# Designing a minibinder against an Erythrobacter MarR-type protein

The target is an HTH marR-type domain-containing protein from Erythrobacter.

Target sequence: MRYFRQTHPGNACFRNDTIVNDLRCFKQFAGAIASTLELPCSLRPEVSILLELFEAEKTGTRLTVSMLGLLDGIAPTTTLRYIELLENYGALMRIPHESDNRMRYVELTPEAKKALEQAIASLVSASSTSFKQTA

Starting binder: QNAAILEGASREELAELARSLSGVHLRQYRLLAEIAEGNPRRRRRNEAVLERNRDLLERADRYYRAFRAFRDGDEAAFRRIMAE

A model of the two together, with the target as the first chain:
């Protein structure tokens, strides 16, 4: 990590080369703009869903449809509609919950994981050697 | 956190920046195109969506450059981008 370690005052968005920390910084940026403008949400619903699923996968967390329905600024019925849309595109899949068949996990497909990795890498990195090779 | 950098932009400038992302994130459409290659019946639809949104994707680049300036604490770069 050569780009960030010596140029910043020590904020958590700096010094971290992991894609998760940069993604969290991106969400902070979008959220700060939305808060300043008094907008109900910082990103389009389908993007918010994809980024939450990506972060969950990277941190070993599983999300349910109900948990995604709690995303700030997005009504639960809107969230369900976008989950269905993204499933139809092959970006995610719903998986029955082991303990309660009325609950479903939501997970990225392998194809979506790969594409999001590349897209997020180019969004957050200007100088990482590993990310320059993803094109 | 570099939230203080946003104080260097007017509400109108931040609104324009937020609108630059409104068309669709480039990464989302690239994702759809990659998925469509594995599902031929959806491929034509996804390619059409990407073509309709090409100019919006170019505008989203300004948003991402502003994000990187924010992340890096580079107030001068942020102000320059906001003035574009």
């Amino acid at each position: 990590m050569r780009y960030f370690r010596q140029t910043h005052p020590g904020n958590a968005c700096f010094r971290n080369d992991t894609i998760v920390n940069d993604l969290r910084c991106f969400k902070q940026f979008a959220g700060a703009i939305a808060s300043t403008l008094e907008l109900p949400c910082s990103l389009r619903p389908e993007v918010s869903i994809l980024l939450e699923l990506f972060e969950a996968e990277k941190t070993g967390t599983r999300l349910t449809v109900s948990m995604l329905g709690l995303l700030d600024g997005i009504a639960p019925t809107t969230t369900l509609r976008y989950i269905e849309l993204l499933e139809n595109y092959g970006a995610l899949m719903r998986i029955p919950h082991e303990s309660d068949n009325r609950m479903r996990y939501v997970e990225l497909t392998p194809e979506a994981k790969k594409a999001l990795e590349q897209a997020i890498a180019s969004l957050v990195s200007a100088s990482s050697t590993s990310f320059k090779q993803t094109a | 956190q570099n939230a203080a950098i946003l104080e260097g932009a007017s509400r109108e400038e931040l609104a324009e920046l937020a609108r630059s992302l409104s068309g669709v994130h480039l990464r989302q459409y690239r994702l759809l195109a990659e998925i469509a290659e594995g599902n031929p019946r959806r491929r034509r639809r996804n390619e059409a969506v990407l073509e309709r949104n090409r100019d919006l994707l170019e505008r989203a680049d300004r948003y991402y450059r502003a994000f990187r300036a924010f992340r890096d604490g580079d107030e001068a770069a942020f102000r320059r981008i906001m003035a574009e």

All structures and changes in binding described here are computed predictions, and none has been checked by measurement.

## The surface around target Phe29 and Ile33

With L14F/L17A/A66G, the binder is predicted to bind less tightly than the starting design. In helix 2, Leu14 rests on target Thr36 and Leu37, whereas the bulkier Phe14 meets Ile33 and Thr36 in a shifted pose. Ala17 loses leucine's light touch on target Phe29 and Ile33, and Gly66, a poor helix former, still only grazes that phenylalanine. Any of these edits could contribute.

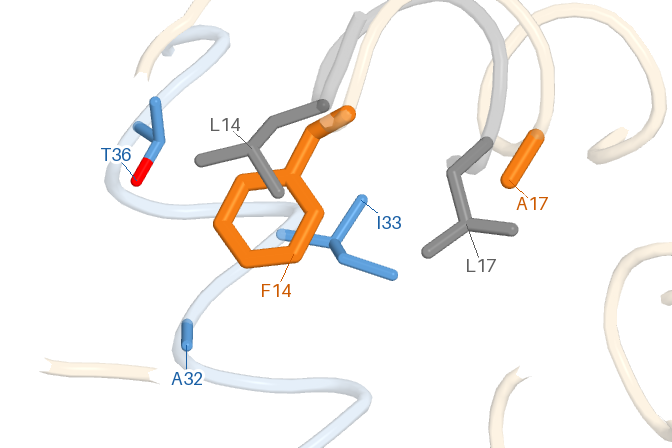
L14F and L17A near target Ala32, Ile33 and Thr36, with old side chains gray, new ones orange and target residues blue. Throughout, dashed lines are the polar contacts of just the one model drawn; the discussion ignores those that don't recur across predictions.

The mutant R27L/I35H/F67M underperforms the starting design in the prediction. Phe67, in helix 3, spans target Cys25, Phe26, Phe29, Leu123 and Val124. Flexible Met67 loses Leu123 and Val124, suggesting that this hydrophobic patch suits a broad ring. The helix 2 edits also remove faint contacts, and binder Arg71 loses its hydrogen bond to the target's Val124 backbone.

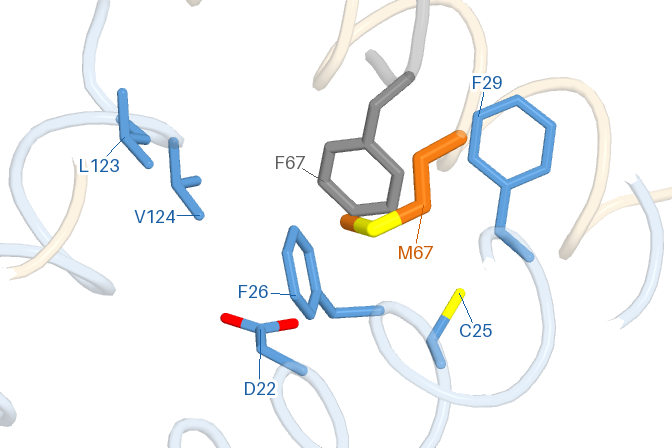
F67M among target Cys25, Phe26, Phe29, Leu123 and Val124.

Y63F/F67I/R71F appears strongly detrimental to predicted binding. Before editing, Tyr63 covers target Phe26, Phe29 and Ile33, while Arg71 lies against Cys25 and Val124. Phenylalanine at 71 cannot supply arginine's side-chain hydrogen bonds, and isoleucine at 67 lacks a ring. The mutant has no reliable modelled placement, so its own contacts are unknown.

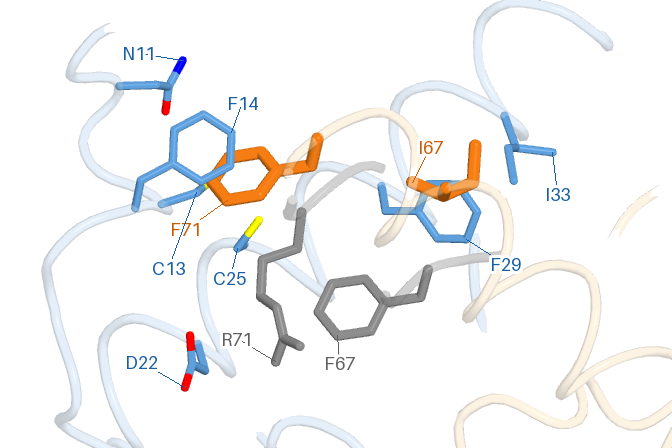
R71F and F67I overlaid on the earlier pose, near target Asp22, Cys25, Phe29 and Ile33.

With L17Q/F70H, the binder is expected to bind far less tightly, and again its position is uncertain. Phe70, in helix 3, originally sits against target Cys25 and Phe29, and Leu17 borders the same patch. Both replacements are more polar, which probably suits this greasy surface poorly.

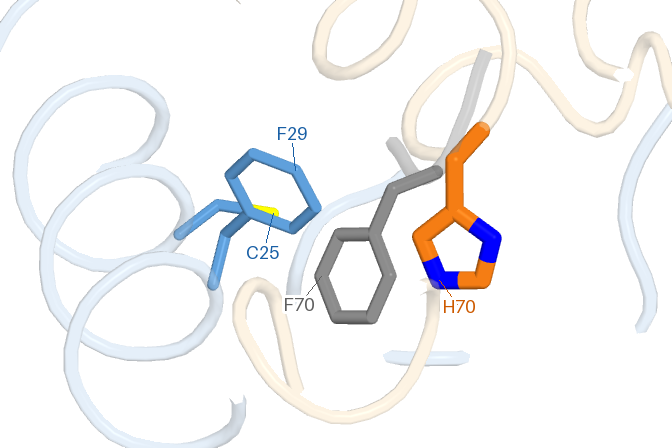
F70H overlaid on the earlier pose, beside target Cys25 and Phe29.

## Helix 2 and the target's Leu43 to Leu51 stretch

Y29F/Y64L is predicted to outperform the starting design. Binder Tyr29 has no consistent partner, but Phe29 settles against target Val47, Leu51 and Ala119, perhaps because a ring without a hydroxyl is easier to bury. In helix 3, Leu64 keeps tyrosine's contact with target Leu123 and gives up Phe26. The pose also shifts, bringing binder His25 against target Leu43 and Arg44. Both edits carry forward into the best design so far.

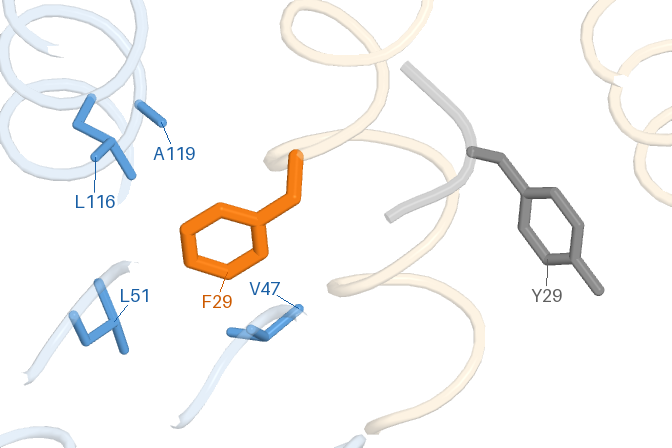
Y29F beside target Val47, Leu51, Leu116 and Ala119.

L31I/R42K/L50I appears detrimental to binding in the model. In helix 3, Arg42 lies against target Tyr89, whereas the shorter Lys42 only brushes Gln118. The isoleucines at 31 and 50 lose marginal contacts with target Ala115 and Phe131, respectively. As the binder moves, its Leu21 and His25 leave target Leu43, so even conservative edits may disturb packing elsewhere.

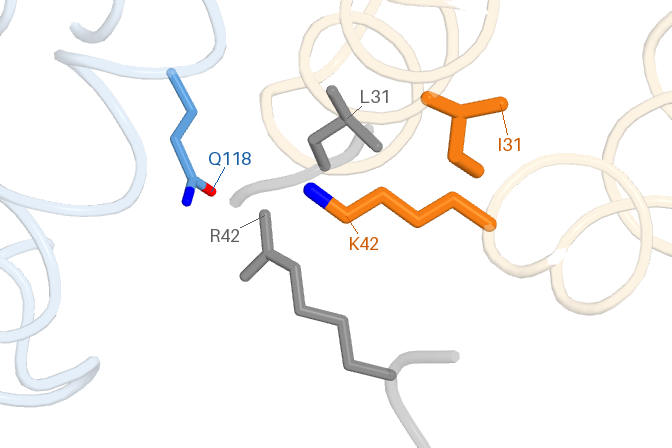
R42K and L31I, shown with target Gln118.

With L21P/R71K, predicted binding is weaker than in the best design so far. Lys71 preserves arginine's salt bridge to target Asp22 and its packing against Cys25 and Val124. Pro21 loses leucine's contact with target Leu43, and binder His25 slips off Leu43 and Val47. A proline distorting helix 2 is the likelier cause, although it is not tested alone.

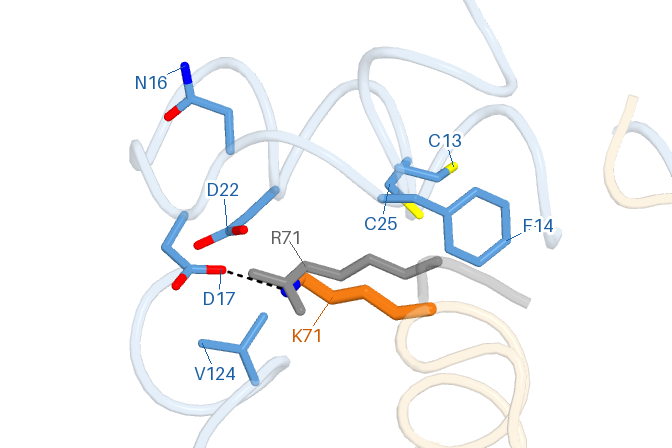
R71K near target Asp22, Cys25 and Val124.

## The patch beneath binder position 67

L17M/A18L/F67I is predicted to fall far short of the best design so far, with no dependable placement on the target. Leu17 now nestles against target Phe29 and Ile33, and Ala18 skims Ile33, Leu37 and Leu39. Longer side chains could crowd this edge, while branched Ile67 may cover the neighbouring patch less well than phenylalanine.

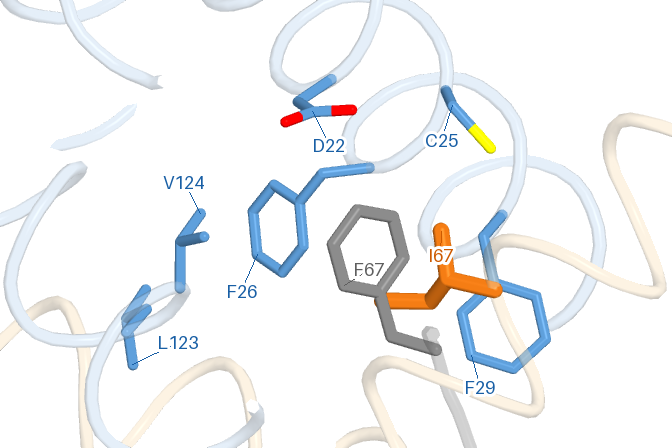
F67I among target Cys25, Phe26, Phe29, Leu123 and Val124.

L6V/L64Y/F67M appears highly detrimental to computed binding. In helix 1, Val6 keeps leucine's contacts with target Phe29 and Ala32 and adds Ile33, while Tyr64 still meets target Leu123. Met67 again misses target Val124, and binder Arg68 leaves target Ser125. These modest differences do not fully explain so large a drop.

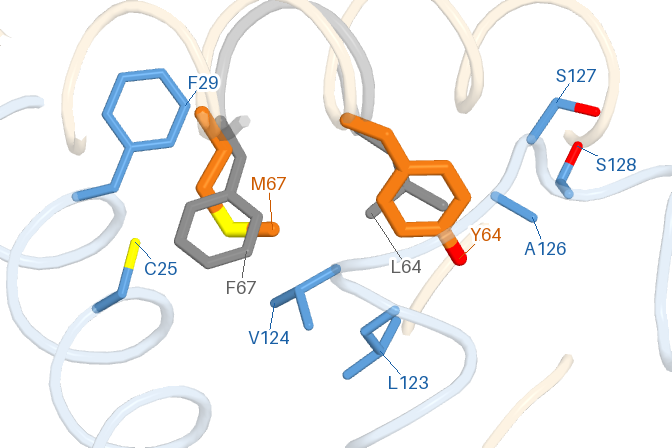
F67M and L64Y near target Cys25, Phe29, Leu123 and Val124.

With L57K/F67L/F78Y, the binder is predicted to bind much less tightly, and its pose cannot be trusted. Leu57 has no steady partner to lose. Leu67 removes the ring from the hydrophobic patch, and Tyr78 adds a hydroxyl where helix 4 touches target Phe29. Losing Phe67 is a plausible cause, but it is not isolated.

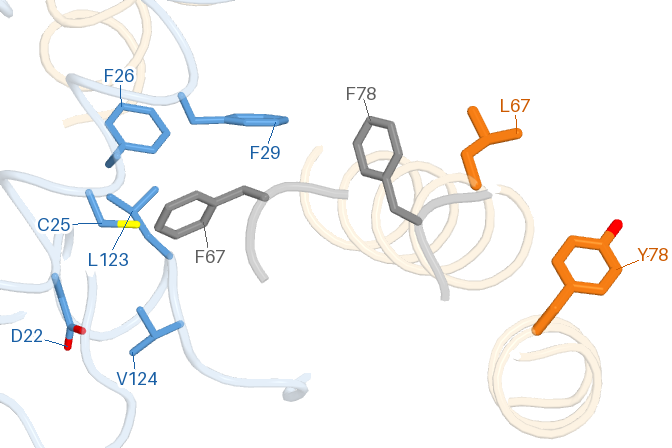
F67L and F78Y overlaid on the earlier pose, near target Cys25, Phe26, Phe29 and Leu123.

## Helix 2 and the surface near target Val47 and Leu116

Q28F/N39D/A48E outperforms the best design so far in the prediction. Gln28, in helix 2, hydrogen-bonds to target Ser122 and touches Leu123. Phe28 instead reaches target Val47, Leu51 and Leu116, a hydrophobic pocket well suited to a ring. Positions 39 and 48 have no stable target contacts before or after, so the ring probably explains the gain. All three edits are kept.

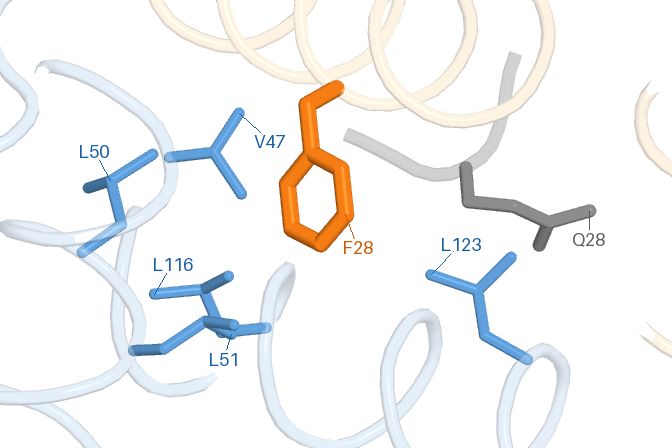
Q28F near target Val47, Leu50, Leu51, Leu116 and Leu123.

S20G/F28Q/L64Y appears detrimental to predicted binding. Gln28 withdraws from the pocket and finds no lasting partner. Position 20 stays clear of the target, and Tyr64 touches target Leu123 just as leucine does. The lost aromatic packing is the most evident explanation.

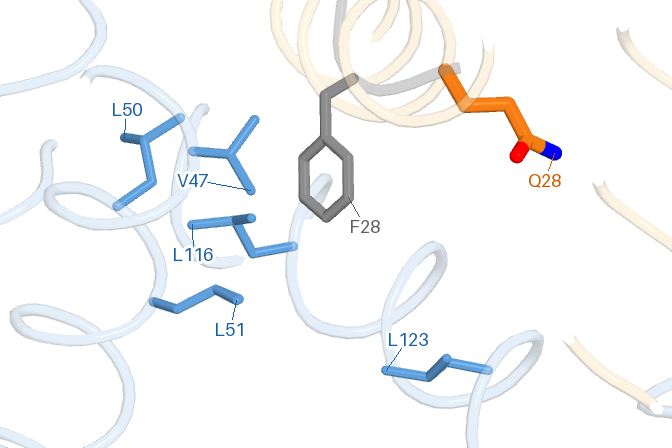
F28Q near target Val47, Leu50, Leu51, Leu116 and Leu123.

With A15Y/L17F/Y63R, the binder is expected to bind far less tightly, and no convincing complex emerges. Large rings replace Ala15, which grazes target Leu37, and Leu17, which fits against Phe29 and Ile33. Arg63 introduces charge where tyrosine covers target Phe26 and Phe29. Crowding and a buried charge are both possible causes.

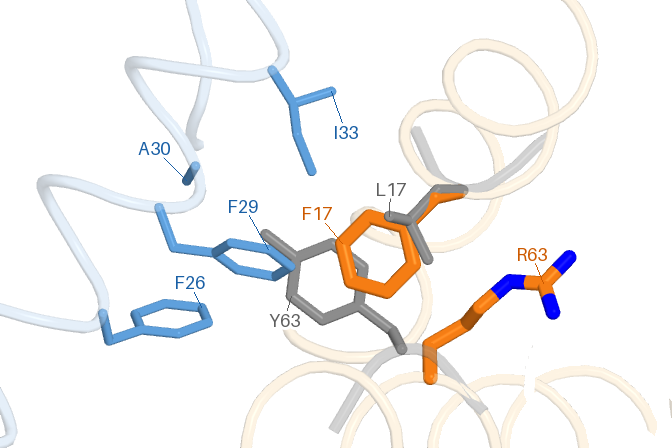
L17F and Y63R near target Phe26, Phe29 and Ile33.

The mutant F28Q/L64Y is predicted to underperform the best design so far by a wide margin. Gln28 again abandons the pocket while Tyr64 keeps target Leu123, and binder Leu32 loses target Leu86 and Tyr89. This pair therefore lowers predicted binding without S20G, though the contacts do not explain why the drop is larger.

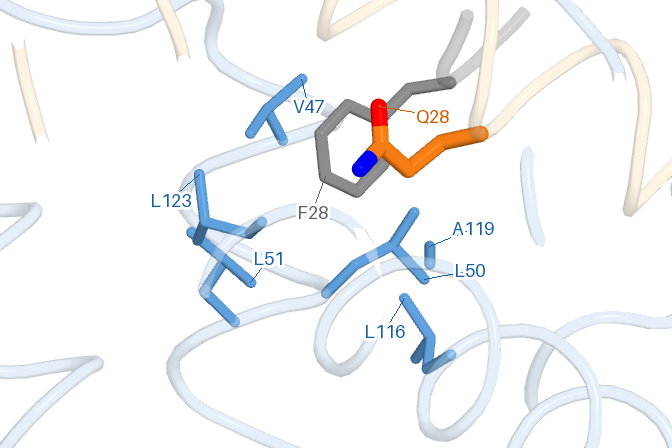
F28Q beside target Val47, Leu51, Leu116 and Ala119.

A15V/H25K appears very unfavorable for modelled binding. Val15 makes fuller contact with target Leu37 than alanine does. His25 rests against target Leu43, Arg44 and Val47 and hydrogen-bonds to the Arg44 backbone, but Lys25 retains only packing against Arg44. The lost contacts, and a positive charge beside arginine, probably outweigh any benefit from valine.

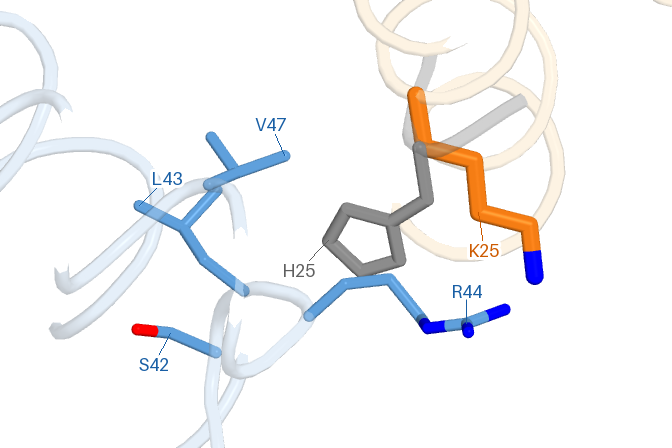
H25K beside target Leu43, Arg44 and Val47.

With H25F/F28Q/L64Y, the binder is predicted to bind more tightly than the best design so far. In a shifted pose, Phe25 leaves histidine's partners Leu43 and Arg44 and takes over the pocket, touching target Val47, Leu51, Leu116 and Ala119. Gln28 hydrogen-bonds to target Ser122 again, and Tyr64 meets Ser122 and Leu123. Because F28Q/L64Y alone fares much worse, H25F accounts for the reversal. The pocket seems to accept a ring from either position. All three edits carry forward.

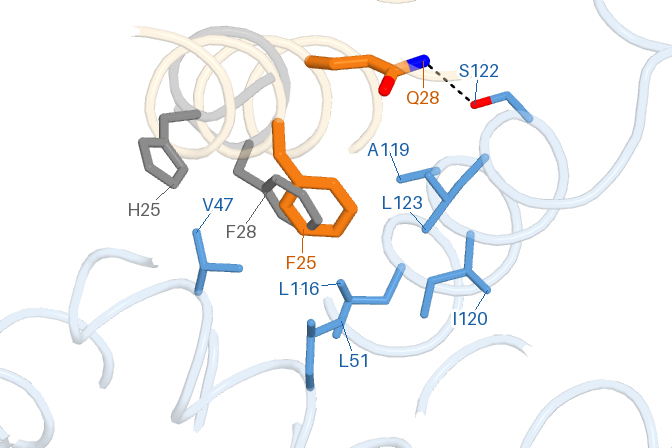
H25F and F28Q near target Val47, Leu51, Leu116, Ala119 and Ser122.

L26Q/F29Y/A33I underperforms the best design so far in the calculation. Gln26 trades leucine's contact with target Val47 for hydrogen bonds to Arg44 and Glu46. Tyr29 also bonds to target Glu46 and keeps Leu50 and Leu116, but loses Ala91, Ala112 and Ala115. Ile33 packs more fully than alanine, against target Tyr89, Ala112 and Ala115. The new polar bonds may not repay the cost of shedding water and rearranging hydrophobic packing.

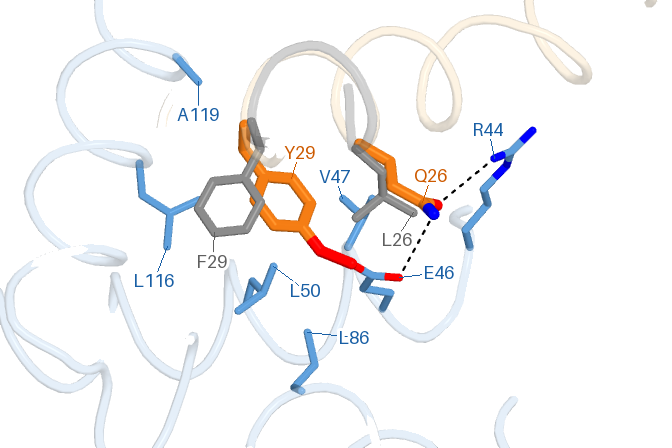
F29Y and L26Q near target Arg44, Glu46, Val47, Leu50 and Leu116.

## The interface as a whole

The best design overall comes from the H25F/F28Q/L64Y mutant and differs from the start by H25F/Y29F/N39D/A48E. Its interface is modelled with confidence, and its predicted binding is far better than the starting design's.

Final binder: QNAAILEGASREELAELARSLSGVFLRQFRLLAEIAEGDPRRRRRNEEVLERNRDLLERADRYYRAFRAFRDGDEAAFRRIMAE

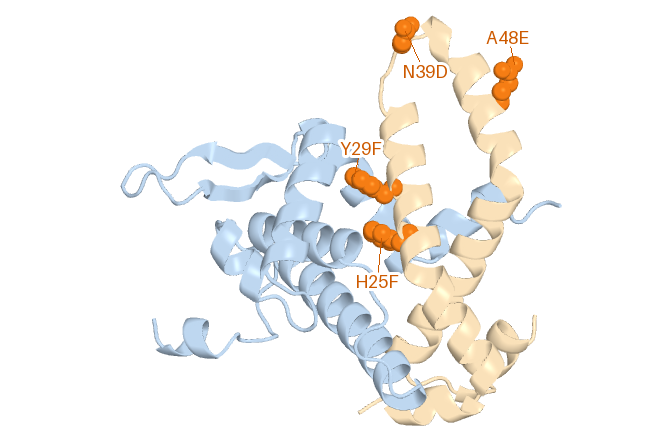
The final complex, with the target pale blue, the binder pale orange and side chains that differ from the start as orange spheres.

The predictions favor covering two hydrophobic regions of this target. One takes phenylalanines from helix 2: binder Phe25 against target Val47, Leu51, Leu116 and Ala119, and binder Phe29 against target Leu50, Ala91, Ala112, Ala115 and Leu116. The other, around target Cys25, Phe26, Phe29 and Ile33, takes the rings of binder Phe67, Phe70 and Phe78, with leucines at 6, 17 and 21. Every mutant replacing Phe67 or Leu17 is predicted to bind worse, although each carries other edits too.

Polar side chains sit at the rim of the favored design: binder Gln28 by target Ser122, Arg68 along the target backbone at Ser122, Leu123 and Ser125, and Arg71 and Asp61 in salt bridges with target Asp22 and Lys132, respectively. The predictions argue against leaving the Val47 pocket without a phenylalanine, placing polar or charged groups on either hydrophobic region, crowding the edge near target Ile33, and putting proline into helix 2.